The target was a hemerythrin from an Actinomycetota bacterium.

Target sequence: MDAIVMLKDEHKDLEKLFKQLDKDDLSVIPAICSALTLHITVEEQVFYPEINKRTDVEADDIAEVLQEHHLLKVLVEEIRELTPEDIEYKAKAKVLTELARHHHEEEETELFPEVREELGRKRLQEIGGKMEQFKIDVAKG

Starting minibinder sequence: SDEEERRRIRRIEEDIEELEEIVAELEELAEEVEDDRELRSDIRLVIIIIKAIIIRLRRIVRRAERRLARRQQ

Co-folded model of the target and the binder:
Amino acid sequence: MDAIVMLKDEHKDLEKLFKQLDKDDLSVIPAICSALTLHITVEEQVFYPEINKRTDVEADDIAEVLQEHHLLKVLVEEIRELTPEDIEYKAKAKVLTELARHHHEEEETELFPEVREELGRKRLQEIGGKMEQFKIDVAKG
Amino acid sequence: SDEEERRRIRRIEEDIEELEEIVAELEELAEEVEDDRELRSDIRLVIIIIKAIIIRLRRIVRRAERRLARRQQ
């Protein structure tokens, strides 16, 4: 499976969780934090290094993505230090999902089309294989 | 026109500077209210939101600058 298809599928899975939170199901917040953390880690450890190395995507665009990731990671860290009884728990989780939605939308509408045009299917499948192996390795510890 | 777009870029850049100043003030406030955990947490959330806005405004500026550069080619 190519890397962009994998990432877009993960965005769809995250969006299902975000929609549950929109309905005030706070029980999904740990799953959101875990899924988003793994998603960001795969992007930072595999996807974006390959993009930076193999494409003409502007370094400033990648740097912007990493800054958005940083804000998401700060929120995840803060949420994990709270309990569901804390007033801030719900508020921070809702901000996290709104920032993640915007970040995913920008990737899908602006960055991913450029990457697909430059790399093509075969190279994206190679990167997707590396991403899948990374996720397997992380799951084993 | 290109001149109108350059003026809009400068206006956005000024707004970014103002937001960066607001972030700096909020960071100082968060340090001053260190003993009020809930207020400090709220201030930090506002800071994150403003930083996200700054990132988006910088993206808008970069895209506009790239459009101007391409029209000169």
């Amino acid at each position: 499976m190519d890397a962009i298809v994998m990432l877009k599928d993960e965005h769809k899975d995250l969006e299902k969780l975000f929609k549950q939170l929109d309905k005030d199901d706070l029980s999904v917040i740990p799953a959101i934090c875990s899924a988003l953390t793994l998603h960001i880690t795969v992007e930072e450890q595999v996807f974006y290094p390959e993009i930076n190395k193999r494409t003409d995507v502007e370094a400033d665009d990648i740097a912007e993505v990493l800054q958005e990731h940083h804000l998401l990671k700060v929120l995840v860290e803060e949420i994990r230090e709270l309990t569901p009884e804390d007033i801030e728990y719900k508020a921070k989780a809702k901000v996290l999902t709104e920032l993640a939605r915007h970040h995913h939308e920008e990737e899908e509408t602006e960055l991913f089309p450029e990457v697909r045009e430059e790399l093509g299917r075969k190279r994206l499948q190679e990167i997707g294989g590396k991403m899948e192996q990374f996720k397997i390795d992380v799951a084993k510890g | 026109s290109d001149e109108e777009e350059r003026r809009r870029i400068r206006r956005i850049e000024e707004d970014i500077e103002e937001l960066e100043e607001i972030v700096a003030e909020l960071e100082e406030l968060a340090e001053e209210v260190e003993d009020d955990r809930e207020l400090r947490s709220d201030i930090r959330l506002v800071i994150i939101i403003i930083k996200a806005i700054i990132i988006r405004l910088r993206r808008i500026v970069r895209r506009a600058e790239r459009r101007l550069a391409r029209r000169q080619q």

All structures and outcomes described here were computed, and none was measured in an assay.

The first trial introduced A52S+R63H into the binder's second helix, where Ala52 rested against the target's Leu99 and Arg63 formed salt bridges with its Glu106 and Glu110. The predicted outcome was a large loss of binding. No reliable complex could be modelled. Serine brings a hydroxyl to a nonpolar contact, and histidine is shorter than arginine and mostly uncharged, so either substitution could have been responsible.

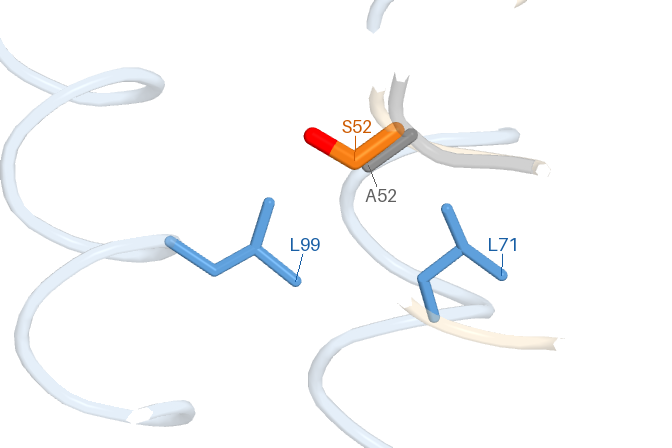
A52S is shown with the target's Leu71 and Leu99, with the old side chain in gray, the new one in orange and target residues in blue. In every panel, a dashed line is a polar contact in that particular model; a bond that most other predictions lack is treated as absent in the text.

The second trial, R63V, changed only the arginine that paired with the target's Glu106 and Glu110. With valine in the binder, predicted affinity fell sharply, and the binding arrangement became uncertain. A short, uncharged side chain cannot form salt bridges, which suggested that this acidic patch needed a long, positively charged partner.

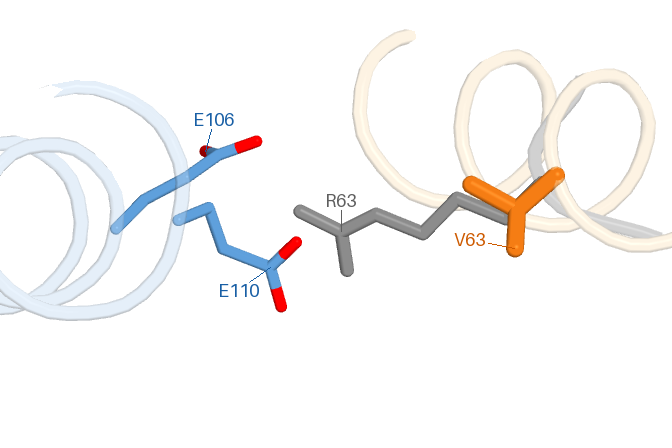
R63V is shown with the target's Glu106 and Glu110.

In the third trial, R44Y replaced a second-helix arginine that only grazed the target's Glu78. The variant was classed as strongly affinity-reducing in the prediction, and it could not be placed on the target with confidence. So faint a contact did not explain the size of the effect, although lost electrostatic attraction or the bulk of the ring may have contributed.

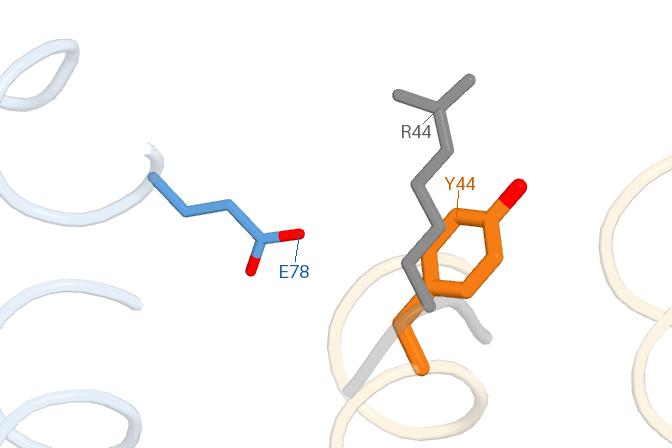
R44Y is shown with the target's Glu78.

The fourth trial, E38Q, altered a glutamate early in the second helix that lay in marginal contact with the target's Glu88. The result was a predicted gain in binding. Gln38 lightly touched both Ile87 and Glu88 of the target. Glutamine keeps the size and polarity of glutamate without its charge, so relief of repulsion from Glu88 was a likely cause. This variant became the best design so far, and E38Q was carried forward.

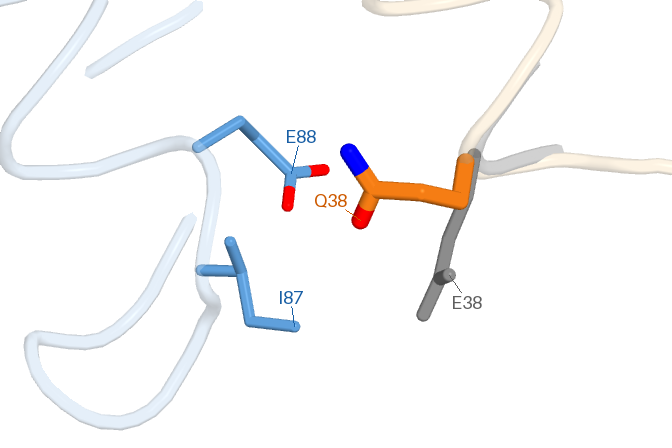
E38Q is shown with the target's Ile87 and Glu88.

The fifth trial tested R63K. In the best design so far, Arg63 formed a salt bridge with the target's Glu106 and lay against its Glu110. When lysine took its place, computed affinity fell, and the substitution was not kept. Lys63 bridged to both glutamates, so the contacts did not account for the decline. The loss was nevertheless milder than valine had caused in the starting design, consistent with a role for positive charge.

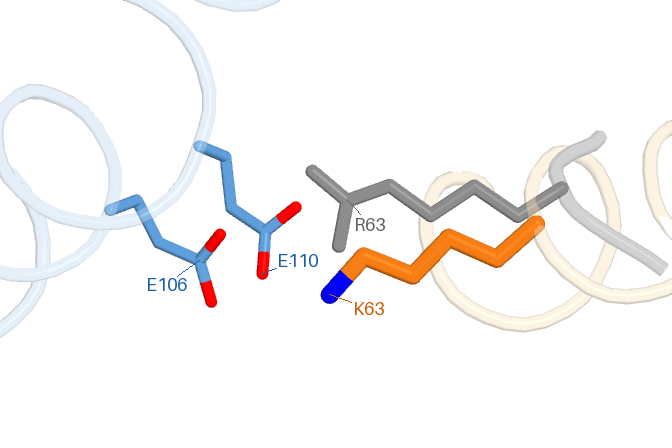
R63K is shown with the target's Glu106 and Glu110.

The sixth trial, R58Q, concerned a second-helix arginine that brushed the target's Glu64. The prediction classed it as strongly affinity-reducing. Gln58 kept the same faint contact, leaving no evident structural cause. One possibility was that the arginine attracted this acidic stretch of the target without needing a close salt bridge.

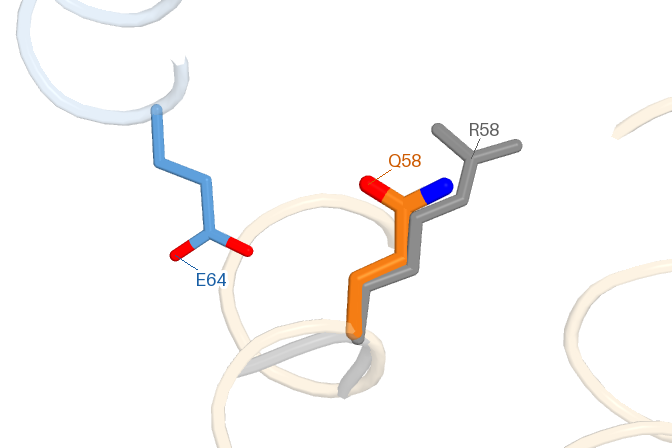
R58Q is shown with the target's Glu64.

In the seventh trial, I48T replaced an isoleucine in the second helix that nestled against the target's Leu71 and Leu75. The modelled outcome was a severe loss of binding, with no dependable structure for the complex. Threonine is branched like isoleucine but smaller and more polar, and in this design it probably covered the leucines less well.

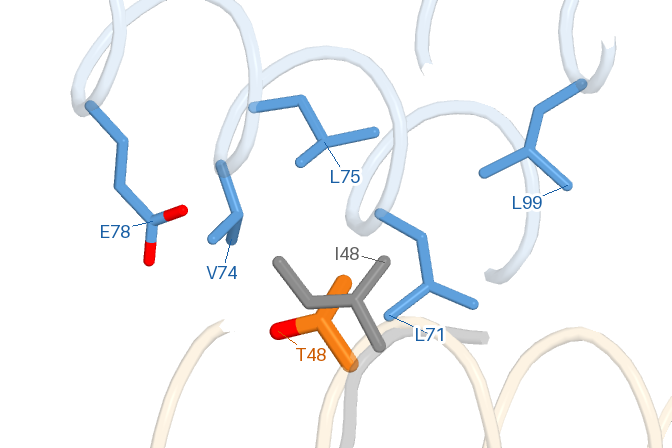
I48T is shown with the target's Leu71, Val74, Leu75, Glu78 and Leu99.

The eighth trial combined E32A+K51Q. The binder's Glu32, in the first helix, had no persistent contact with the target, while its Lys51, in the second, leaned on the target's Leu71. With both substitutions in place, predicted affinity held, and neither was adopted. Ala32 made no steady contact, and Gln51 still met Leu71. Elsewhere, the binder's Ser41 gained a hydrogen bond to the target's Glu88, and its Ile55 reached Leu71. The contact at position 51 probably relied on the side chain's methylene groups, which glutamine also offers.

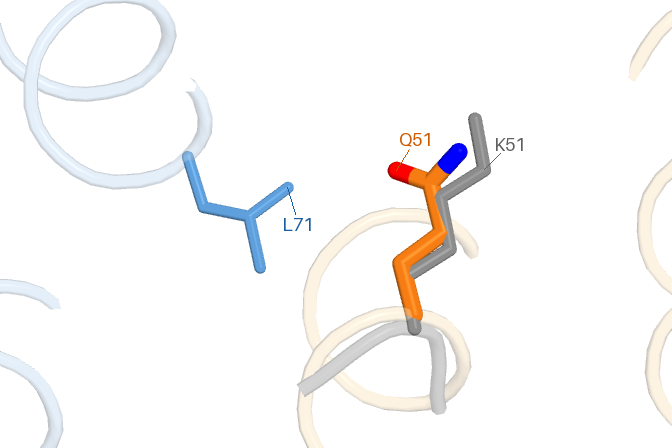
K51Q is shown with the target's Leu71.

The ninth trial was D35G+I48T, changing an aspartate in the binder's loop that had no lasting target contact and the isoleucine beside the target's Leu71 and Leu75. The pair was predicted to be strongly affinity-reducing, and no convincing complex emerged. I48T had done the same alone, so it was the likely cause, and a more flexible loop did not appear to compensate.

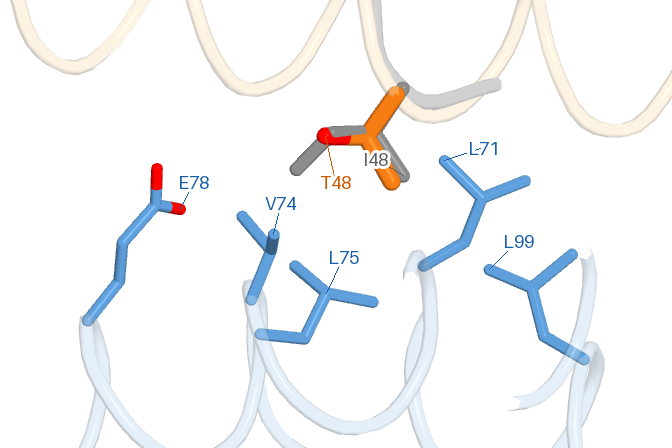
I48T is shown with the target's Leu71, Val74, Leu75, Glu78 and Leu99.

The tenth trial, E14A+R58Q, replaced a first-helix glutamate with no steady target contact and the arginine that skimmed the target's Glu64. The computed outcome was a large loss of binding. Ala14 remained outside the interface, and Gln58 now grazed the target's Gln67 instead. The resemblance to R58Q alone suggested that Arg58 mattered more than its contacts implied.

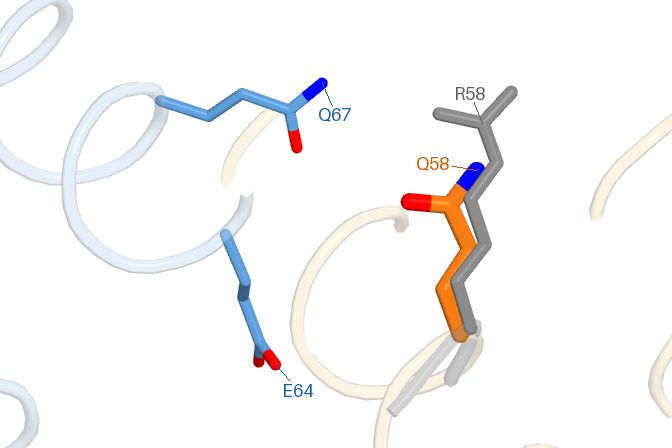
R58Q is shown with the target's Glu64 and Gln67.

The eleventh trial paired L57N+R63K in the second helix. Leu57 did not engage the target consistently, whereas Arg63 bridged to the target's Glu106 and adjoined its Glu110. When both were replaced, predicted affinity stayed about level, and the best design so far was retained. Lys63 again paired with both glutamates, and Asn57 made no stable contact. L57N seemed to offset the cost of R63K, for reasons the contacts did not reveal.

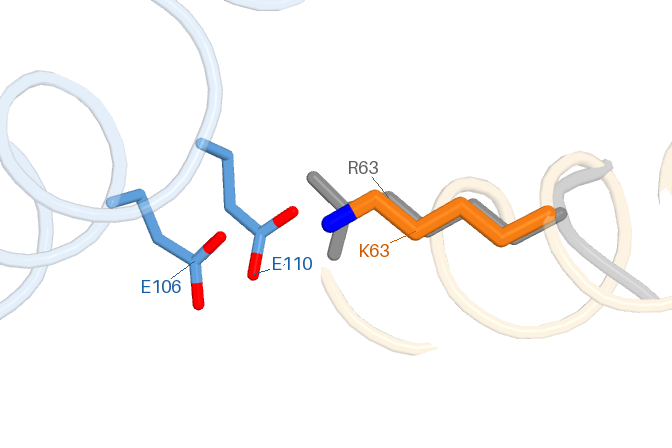
R63K is shown with the target's Glu106 and Glu110.

The twelfth trial, E21A+I48T, joined a change at a first-helix glutamate outside the interface to one at the isoleucine contacting the target's Leu71 and Leu75. The computed classification was strongly affinity-reducing. The binder could not be positioned reliably, which pointed again to poorer hydrophobic packing by Thr48 in this background.

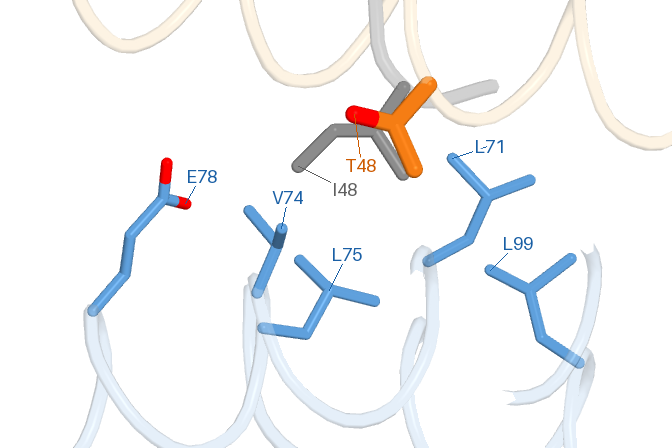
I48T is shown with the target's Leu71, Val74, Leu75, Glu78 and Leu99.

In the thirteenth trial, E28A removed a first-helix glutamate that had no regular contact with the target. The predicted outcome was no real change in binding, and the substitution was set aside. Ala28 also stayed out of the interface, although the binder's Ile48 picked up a contact with the target's Val74. Removing a negative charge apparently achieved little this far from the target.

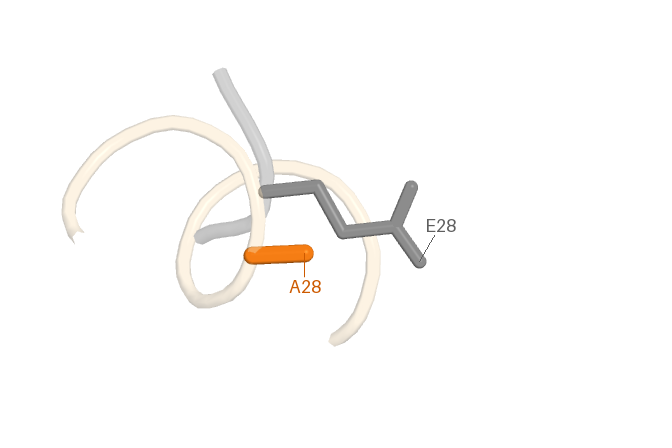
E28A is shown, with no target residue close enough to be drawn.

The fourteenth trial made K51Q+R70K in the second helix, where Lys51 rested on the target's Leu71 and Arg70 had no steady partner. With these in the binder, modelled affinity was essentially unchanged, and neither was retained. Gln51 preserved the Leu71 contact, the binder's Ile55 joined it there, and Lys70 remained unengaged. This supported the inference that position 51 did not require a charge.

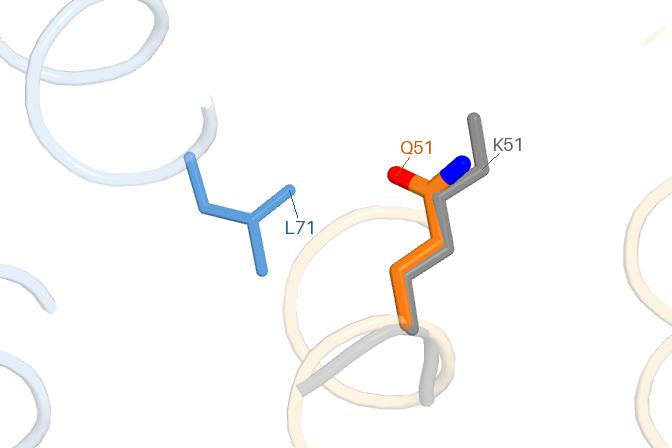
K51Q is shown with the target's Leu71.

The fifteenth trial, R44Q+K51P, replaced the arginine at the fringe of the target's Glu78 and the lysine against its Leu71. The prediction placed this variant as strongly affinity-reducing, without a trustworthy bound structure. Proline lacks a backbone amide hydrogen and could have kinked the binding helix. However, Arg44 had also been sensitive to replacement, so the loss could not be assigned to proline alone.

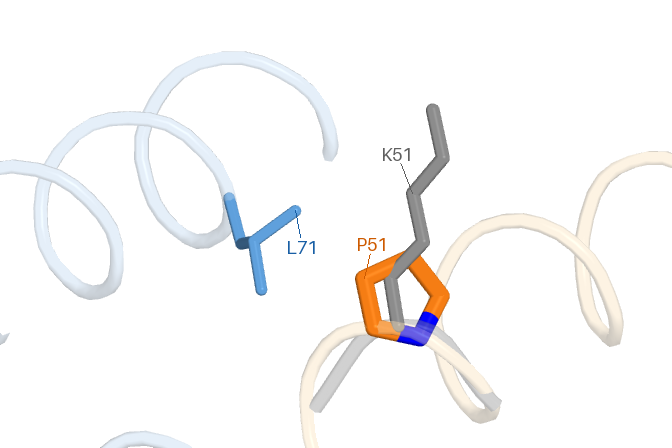
K51P is shown with the target's Leu71.

The sixteenth trial combined D42G+R63K. The binder's Asp42, in the second helix, lacked a steady target contact, while its Arg63 met the target's Glu106 and Glu110. The predicted outcome was a gain in binding. Gly42 made no lasting contact, Lys63 formed a salt bridge with Glu110 only, and the binder's Ile55 extended to the target's Leu71. Because R63K alone had been unfavorable in the same background, the gain appeared to depend on D42G, perhaps through reduced negative charge or a small adjustment of the helix. This became the best design so far, and both substitutions were carried forward.

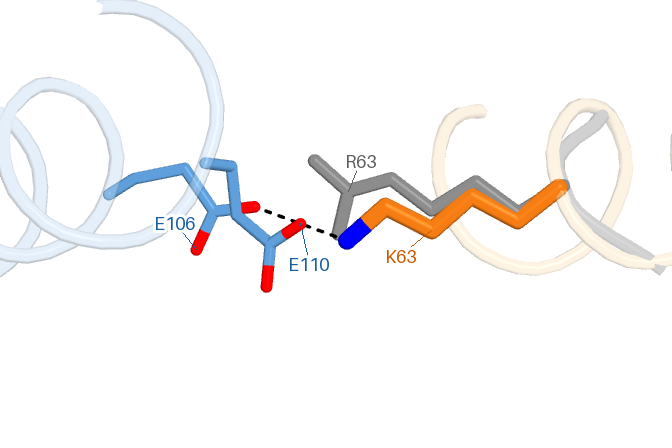
R63K is shown with the target's Glu106 and Glu110.

The seventeenth trial introduced I48T+K51Q into that design, in which Ile48 contacted the target's Leu75 and Lys51 its Leu71. With the pair in place, predicted affinity held, and the design was left as it was. Thr48 lay against both leucines, and Gln51 stayed on Leu71. Threonine was therefore tolerable in some settings, although it was unclear whether Gln51, the inherited D42G+R63K or both had made the difference.

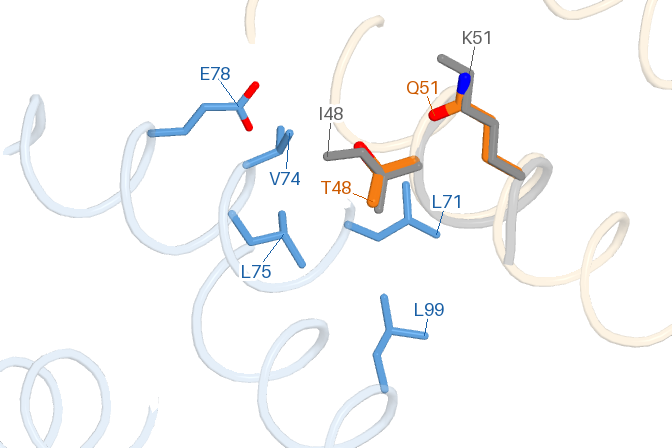
I48T+K51Q is shown with the target's Leu71, Val74, Leu75, Glu78 and Leu99.

The best design overall carried E38Q+D42G+R63K. It was predicted to bind far better than the starting design, and its interface was modelled with confidence.

Final sequence: SDEEERRRIRRIEEDIEELEEIVAELEELAEEVEDDRQLRSGIRLVIIIIKAIIIRLRRIVRKAERRLARRQQ

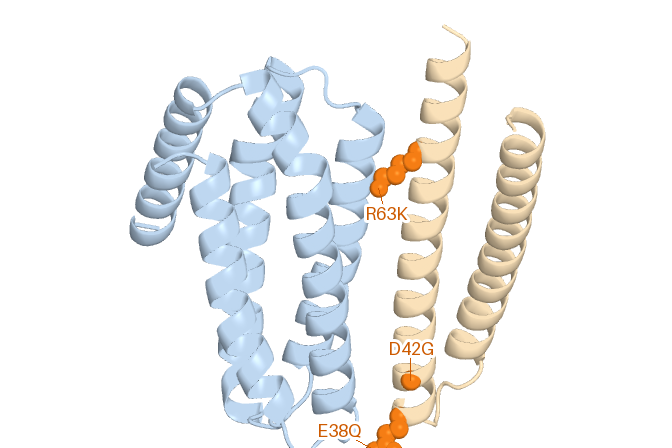
The final complex is shown with the target in pale blue, the binder in pale orange and the side chains that differ from the start as orange spheres.

The predictions favored a binding helix with a nonpolar center and charged or polar ends. Centrally, the binder's Leu45, Ile48, Ile49, Ala52 and Ile55 covered a target surface that included Leu71, Leu75, Ala91, Val95 and Leu99. Isoleucine was the more dependable choice at position 48, while either lysine or glutamine served at position 51.

Toward one end, the target favored long, basic side chains. The binder's Arg59 paired with the target's Glu64, Glu68 and Glu106, Arg62 with Asp61 and Glu64, Lys63 with Glu110, and Arg66 with Asp61, while Arg56 hydrogen-bonded to His102. At position 63, the merit of lysine over arginine depended on accompanying substitutions. At the other end, the binder's Arg37 bridged to the target's Asp86 and Glu88, its Ser41 hydrogen-bonded to Glu88 and Lys92, and uncharged residues were preferred at binder positions 38 and 42. Many of these contacts were never varied, so their importance was inferred from the model alone.

The predictions argued against placing an acidic residue beside the target's Glu88, removing the positive charge at binder position 63, or replacing Arg44 or Arg58 despite their faint contacts. Proline within the binding helix was also best avoided, chiefly on general structural grounds.